# Reading a Designed Interface, One Change at a Time

The target is the head-tail adaptor protein from Kocuria.

Target sequence: MILLPNATAVILRPRVVNDMGSEFVDWEHPERIEFPGPCHVQDGATTETFERADSVETAYTLWAPLTPAVKPNDRVEFTYTAPPVTGTVTGLQVHGRPRVMIDPVDPDDSFQRVELTRLEG

Starting design, a 67-residue minibinder: GEEELLRGVDERPDLPPDSAFFDVMYDAPEFSMSQKRAAERRFASSPGRSFEALREVVREAVAAARQ

The predicted pose of the binder on its target:
């Protein structure tokens, strides 16, 4: 799948609670969904993103297994697994729609590219 | 082209080589996904996965794409 892994990652998906006809987003008890395999995380945006001058500032780019599919309202936490970098990064939200990268020779080697921005206070 | 891609590698000396590979190869529009995956397999198999190995993989990928 990812041949150059440096991280594991977890999706934090908010619950939507209906209270008297109004919908509220519950971030106190999000669903935690682990990716089944290793990921690769880059600091900042990819080169393609830099060519779009109006791009939102991306803190990290996550390359992850296709499943589970990341949704626009998800948040992400990841933990570095390869030296020299260590630790867990939290407080990240998905920006835009993840880009699916299909391997035409072996579709089972396909993955998604997810842009992550820091949550604003 | 080759020169632009290699400049991309040289402009990222503080990154781990695996990260520089992703920045240079996966964002390069001149390669198909199959070519990018082949380059990734080639680089992943290199001893030490150094910047010198990365430059070699880039040159090989460009040469292969010309065919």
């Amino acid at each position: 799948m990812i041949l150059l892994p440096n991280a594991t990652a977890v999706i934090l998906r908010p619950r939507v609670v209906n209270d008297m006809g109004s919908e509220f987003v519950d971030w106190e008890h999000p669903e935690r969904i682990e990716f089944p395999g290793p990921c690769h995380v880059q600091d900042g945006a990819t080169t393609e993103t830099f060519e779009r001058a109006d791009s939102v500032e991306t803190a990290y780019t996550l390359w992850a297994p296709l499943t589970p599919a990341v949704k626009p309202n998800d948040r992400v936490e990841f933990t570095y697994t390869a030296p020299p970098v260590t630790g867990t990064v939290t407080g990240l939200q998905v920006h835009g729609r993840p880009r699916v990268m299909i391997d035409p020779v072996d579709p089972d080697d396909s993955f998604q590219r997810v842009e992550l921005t820091r949550l604003e206070g | 082209g080759e020169e632009e891609l290699l400049r991309g590698v040289d402009e990222r000396p503080d990154l781990p080589p695996d990260s520089a590979f992703f920045d240079v190869m996966y964002d390069a529009p001149e390669f198909s996904m199959s070519q990018k995956r082949a380059a990734e397999r080639r680089f992943a198999s290199s001893p030490g996965r150094s910047f010198e190995a990365l430059r070699e993989v880039v040159r090989e990928a460009v040469a292969a794409a010309r065919q």

Structures and binding outcomes alike are computed by models, and nothing here has been tested in the laboratory.

## F21L and R37H

It seems that the F21L, R37H variant binds the target far less strongly than the incumbent, which is the starting design; this is a prediction, and the incumbent stays. Phe21, on the binder's second helix, rests against target Leu4. Arg37, on the third helix, forms salt bridges with target Asp103 and Asp109, hydrogen-bonds to the backbone of Met1 and lies against Phe111. The model settles on no reliable placement for the variant, so its new contacts can't be read. A likely factor is charge: histidine is mostly neutral and a weaker partner for two aspartates. F21L may contribute too.

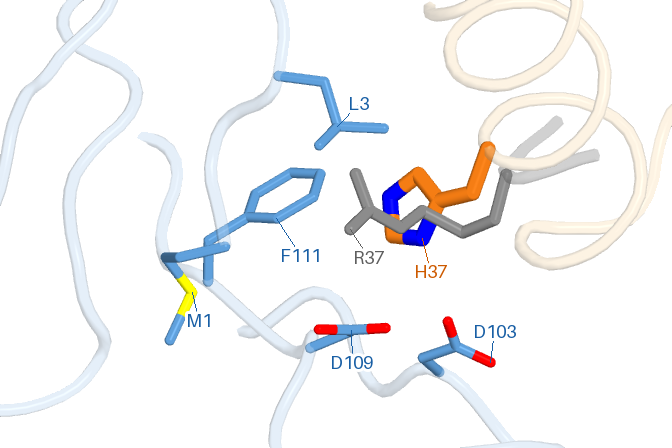
Close-up of R37H, the variant laid onto the earlier design's pose, with the old side chain in gray, the new one in orange and target residues Met1, Leu3, Asp103, Asp109 and Phe111 in blue. Here and below, any dashes link polar atoms that lie close in one sampled model; some don't hold up in repeat predictions, and the text doesn't count them.

## S34E and R37Y

Against the incumbent, S34E with R37Y is predicted to leave the binder a poorer binder, so the starting design stays. Ser34, on the third helix, makes only slight contact with target Pro104 and Val105. Arg37 has the same role as before, bridging to Asp103 and Asp109. Again the variant has no dependable modelled pose. Both mutations move charge the wrong way for a site with two aspartates: one adds a negative charge and the other removes a positive one. That plausibly explains the loss, though the two effects can't be separated.

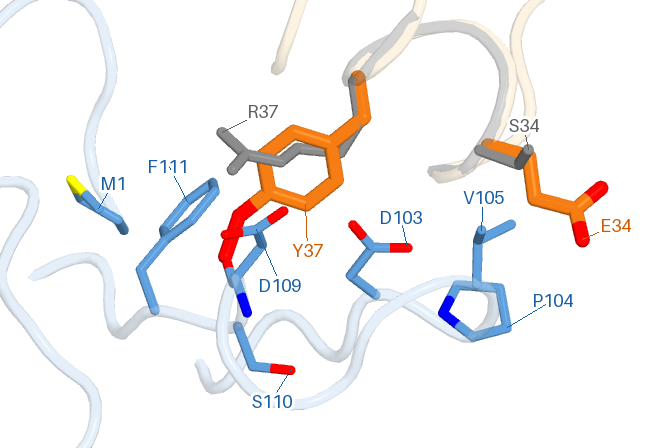
Close-up of S34E and R37Y, with target residues Met1, Asp103, Pro104, Val105, Asp109, Ser110 and Phe111.

## D23N and D27E

The binder with D23N and D27E is predicted to outbind the incumbent, and it becomes the new one. Both residues sit on the second helix. Asp23 hydrogen-bonds to target Gln42; Asn23 bonds instead to Thr47, including its backbone. Asp27 hydrogen-bonds to Thr46 and the backbone of Thr47, but lies close to Glu48, which has the same charge. Glu27 still has Glu48 nearby, yet it now forms salt bridges with target Arg99 and Arg113. Elsewhere, Ser19 gains a hydrogen bond to His40, while Tyr26 loses its contact with Trp63. The new pairing of opposite charges is a reasonable explanation, but D23N arrives at the same time and may share in the gain.

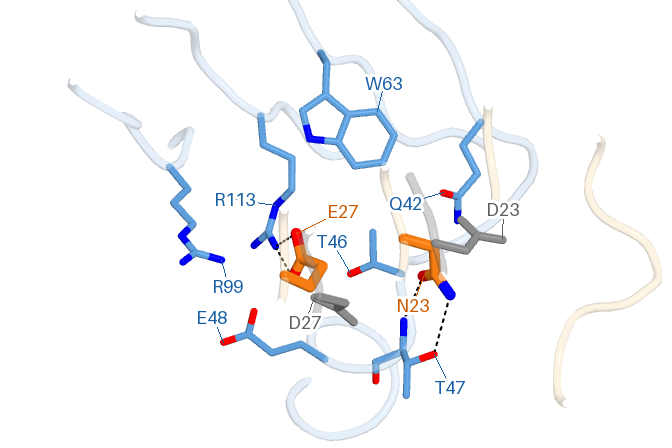
Close-up of D23N and D27E, with target residues Gln42, Thr46, Thr47, Glu48, Trp63, Arg99 and Arg113.

## M33L and R37Q

It seems that the M33L, R37Q variant binds the target far less strongly than the incumbent, as modelled, and the incumbent is kept. Met33, on the third helix, lies against target Met101, Ile102, Asp103 and Phe111. Arg37 now has a salt bridge with Asp109 alone, and keeps its hydrogen bond to the backbone of Met1. No trustworthy pose emerges for the variant. Glutamine is polar but uncharged, so it can't replace the salt bridge, which probably hurts. Leucine is still oily, but its share of the loss is unknown.

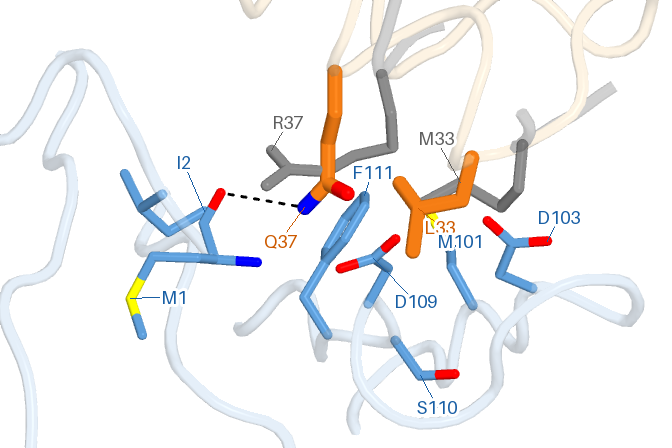
Close-up of M33L and R37Q, with target residues Met1, Ile2, Met101, Asp103, Asp109, Ser110 and Phe111.

## F22L and R37K

Against the incumbent, F22L with R37K is predicted to leave the binder a better binder, and this design takes over. Phe22, on the second helix, touches target Leu4, His40 and Trp63, and Leu22 touches the same three. Lys37 keeps the hydrogen bond to the backbone of Met1 and its contact with Asp109. The salt bridge to Asp109 now comes from the neighboring binder residue Arg41. There are costs: Phe21 leaves Leu4, and Glu27 loses its bridge to Arg99. Lysine preserves the positive charge beside Asp109, which may be why this replacement is tolerated at position 37. The contacts don't show which mutation brings the improvement.

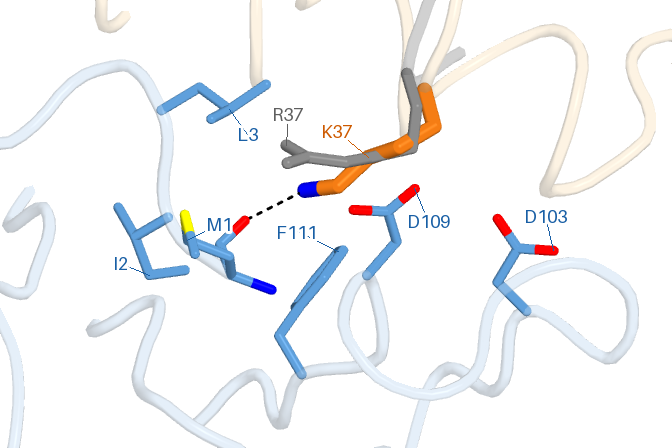
Close-up of R37K, with target residues Met1, Ile2, Leu3, Asp103, Asp109 and Phe111.

## P13S and S19D

The binder with P13S and S19D is predicted to outbind the incumbent by a large margin, and it becomes the new incumbent. Residue 13 lies in a binder loop and has no steady contact with the target before or after. Ser19, on the second helix, hydrogen-bonds to target His40 and rests on Gln42; Asp19 does the same. Asn23 gains a hydrogen bond to Gln42 and contact with Thr46, while Arg12 loses hydrogen bonds to the backbones of Asp43 and Ala45. These modest shifts don't account for so large a gain. A negative charge beside His40, which can carry a positive one, may help.

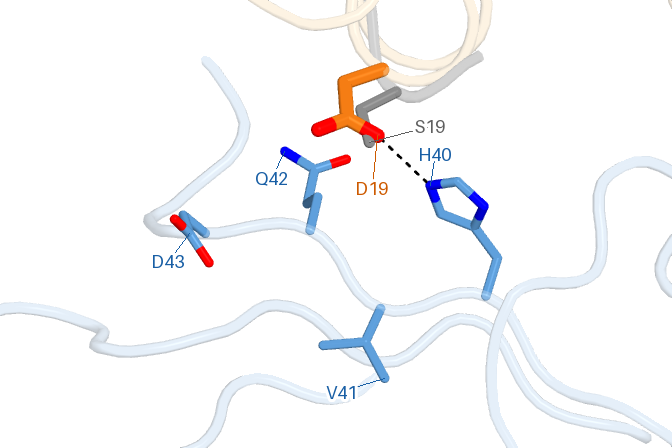
Close-up of S19D, with target residues His40, Val41, Gln42 and Asp43.

## L22G and S34D

It seems that the L22G, S34D variant binds the target far less strongly than the incumbent, according to the prediction, and the incumbent stays. Leu22 covers target Leu4, His40 and Trp63 from the second helix. Ser34, on the third, now hydrogen-bonds to Asp103. The variant's pose is too uncertain to interpret. Glycine has no side chain to fill the oily spot between Leu4 and Trp63, a probable weakness, and S34D places a second acid by Asp103. Either could be to blame.

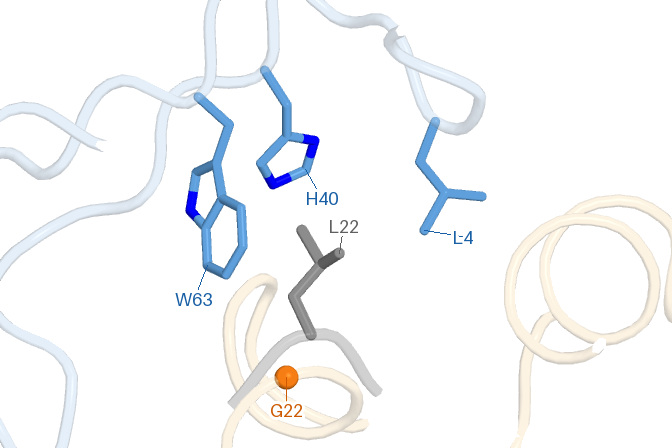
Close-up of L22G, the variant laid onto the earlier design's pose, with target residues Leu4, His40 and Trp63.

## N23E and M33L

Against the incumbent, N23E with M33L is predicted to leave the binder a far poorer binder, and nothing is carried forward. This time the pose can be read. Glu23 keeps the hydrogen bond to target Gln42 but loses Asn23's contact with Thr46. Leu33 still meets Met101 and Asp103 and adds Ile102, but it gives up Phe111. The lost contacts at Thr46 and Phe111 fit a weaker interface, though they look small beside the size of the predicted drop.

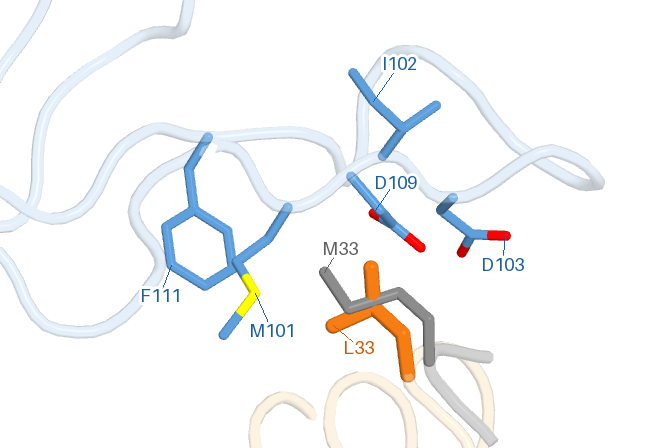
Close-up of M33L, with target residues Met101, Ile102, Asp103, Asp109 and Phe111.

## D18G and F43M

The binder with D18G and F43M is predicted to underperform the incumbent badly, so the incumbent remains. Asp18, on the second helix, and Phe43, on the third, both lie against target Leu4. Gly18 has only slight contact left with Leu4 and His40, while Met43 keeps its place on Leu4. Glycine offers no side chain for contact and tends to loosen helices, which may matter here. Replacing an aromatic ring with a flexible methionine could also contribute.

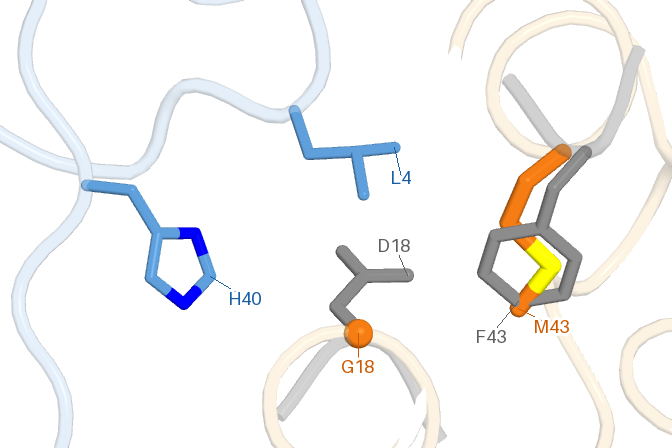
Close-up of D18G and F43M, with target residues Leu4 and His40.

## F21L and E40K

It seems that the F21L, E40K variant binds the target far less strongly than the incumbent, in the model's estimate, and the incumbent holds. Phe21 now has only a marginal contact with target Leu4. Glu40, on the third helix, rests along Leu3 and Leu4. The variant lacks a believable pose, so neither new side chain can be placed. E40K reverses a charge, a drastic change, but the earlier contacts with two leucines don't reveal why that charge would matter.

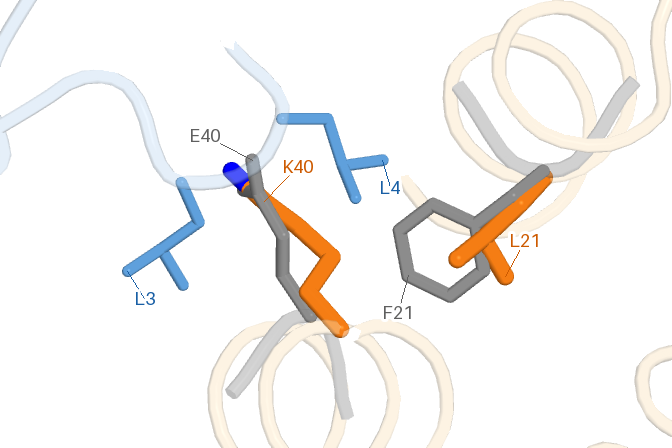
Close-up of F21L and E40K, with target residues Leu3 and Leu4.

## N23H and K37Y

Against the incumbent, N23H with K37Y is predicted to leave the binder a far poorer binder, and the incumbent stays. Asn23 hydrogen-bonds to target Gln42 and touches Thr46. Lys37 hydrogen-bonds to the backbone of Met1 and lies on Asp109 and Phe111. No firm placement is available for the variant. Tyrosine could suit Phe111, but it brings no positive charge to Asp109, a plausible reason for the loss. The larger ring of His23 may also fit poorly.

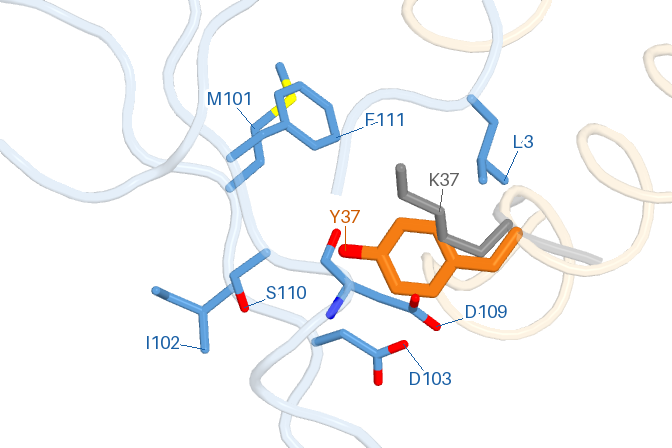
Close-up of K37Y, the variant laid onto the earlier design's pose, with target residues Leu3, Met101, Ile102, Asp103, Asp109, Ser110 and Phe111.

## E40D and F43Y

The binder with E40D and F43Y is predicted to underperform the incumbent by a wide margin, and the incumbent is retained. Asp40 still touches target Leu3 but no longer Leu4; Tyr43 stays on Leu4. Around them, Lys37 gains salt bridges with Asp103 and Asp109 but loses its hydrogen bond to the backbone of Met1. Ser34 drops its hydrogen bond to Asp103, and Arg41 leaves Leu3. Aspartate is shorter than glutamate, which fits the lost contact with Leu4. Notice that two new salt bridges don't rescue the prediction.

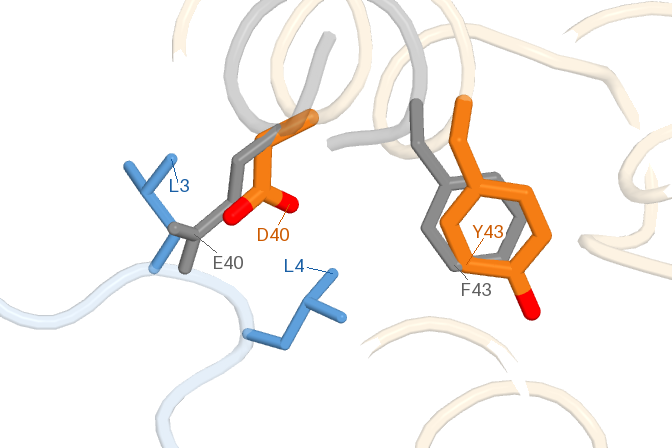
Close-up of E40D and F43Y, with target residues Leu3 and Leu4.

## Y26P and E27D

It seems that the Y26P, E27D variant binds the target far less strongly than the incumbent, again as a prediction, and the incumbent stays. Tyr26, on the second helix, lies against target Trp63 and Phe111. Glu27 hydrogen-bonds to Thr46, touches Glu48 and forms a salt bridge with Arg113. The variant yields no pose worth interpreting. Proline removes an aromatic ring from an aromatic patch and usually disrupts a helix, so it is a strong suspect. E27D keeps the charge on a shorter side chain, and its effect stays hidden.

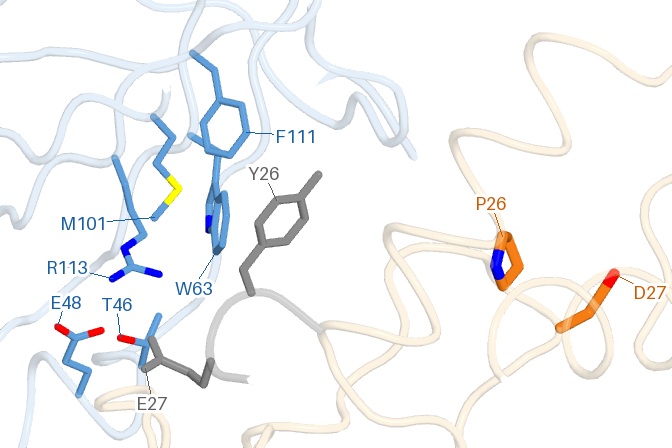
Close-up of Y26P and E27D, the variant laid onto the earlier design's pose, with target residues Thr46, Glu48, Trp63, Met101, Phe111 and Arg113.

## R12Q and D19N

Against the incumbent, R12Q with D19N is predicted to leave the binder a far poorer binder, so neither mutation is kept. Arg12, on the first helix, hydrogen-bonds to target Thr47; Gln12 has no steady contact at all. Asn19 keeps the hydrogen bond to His40 but loses Gln42. Asn23 also leaves Thr46, while Phe21 regains Leu4. The lost hydrogen bond at Thr47 and the lost charge beside His40 are both reasonable causes, and they can't be told apart.

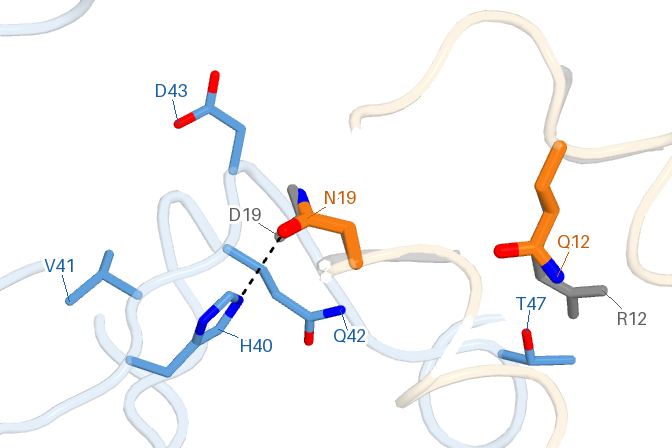
Close-up of R12Q and D19N, with target residues His40, Val41, Gln42, Asp43 and Thr47.

## D19S and K37R

The binder with D19S and K37R is predicted to underperform the incumbent heavily, and the incumbent stands. Yet the contacts look healthy. Ser19 keeps both His40 and Gln42. Arg37 keeps the backbone of Met1 and adds a salt bridge with Asp109 and contact with Leu3. Phe21 returns to Leu4, and Glu27 gains hydrogen bonds to the backbones of Thr47 and Glu48. The contacts don't explain this result. Losing the negative charge at position 19 is one possibility.

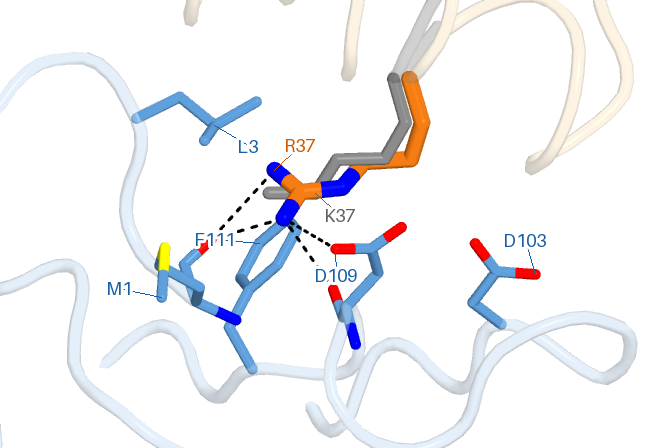
Close-up of K37R, with target residues Met1, Leu3, Asp103, Asp109 and Phe111.

## L22R and E27L

It seems that the L22R, E27L variant binds the target far less strongly than the incumbent, by the same kind of prediction, and the incumbent is unchanged. Leu22 sits on target Leu4, His40 and Trp63; Glu27 pairs with Arg113 and hydrogen-bonds to Thr46. The variant has no pose that can be relied on. The two mutations put a charge where the surroundings are largely oily and an oily side chain where a charge is paired, so a mismatch at either position could explain the loss.

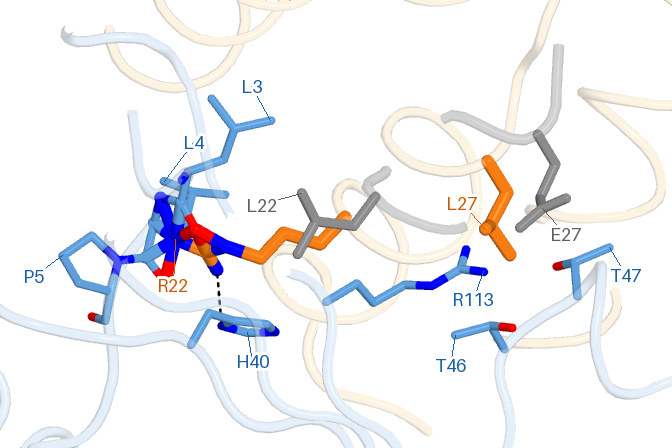
Close-up of L22R and E27L, with target residues Leu3, Leu4, Pro5, His40, Thr46, Thr47 and Arg113.

## The best design overall

The best design is the one carrying P13S, S19D, F22L, D23N, D27E and R37K. It is predicted to bind far more strongly than the starting design, and its modelled interface is confident.

Final design: GEEELLRGVDERSDLPPDDAFLNVMYEAPEFSMSQKKAAERRFASSPGRSFEALREVVREAVAAARQ

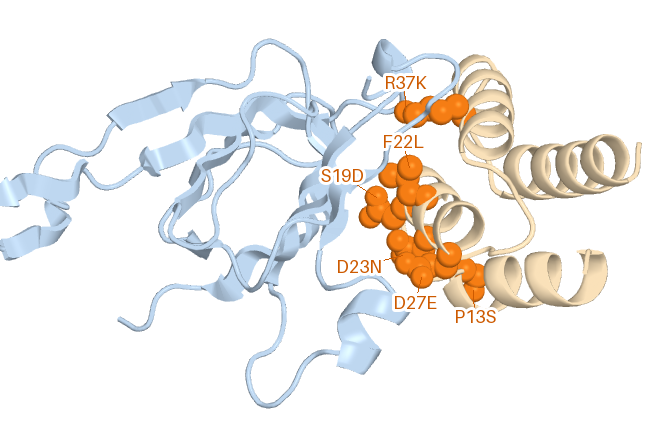
The whole final complex, with the target in pale blue, the binder in pale orange and the side chains that differ from the start as orange spheres.

## What this target wants from a binder

Every design here changes two residues at once, so these lessons are what the predictions favor, not isolated effects.

On the second helix, the predictions favor leucine at position 22, against target Leu4, His40 and Trp63; glycine and arginine both appear in much poorer designs. Tyr26 suits the aromatic pair Trp63 and Phe111, and proline is best avoided there. Position 27 favors glutamate, which can pair with Arg113. Position 23 favors asparagine, a small neutral partner for Gln42 and Thr46, over glutamate or histidine. Position 19 favors aspartate beside His40: serine and asparagine both accompany losses, even when the hydrogen bond survives.

On the third helix, position 37 wants a positive charge near Asp109. Histidine, tyrosine and glutamine all accompany losses. Lysine is in the best design, and the case against arginine is uncertain because it was changed back together with position 19. Acids at position 34, near Asp103, are also worth avoiding. Met33, Glu40 and Phe43 are best left alone, since every design that alters them does worse, although their partner mutations may share the blame.

The same caution covers Arg12, Asp18 and Phe21. Finally, contacts are a guide, not a score: some designs keep or gain good ones and are still predicted to bind far less strongly.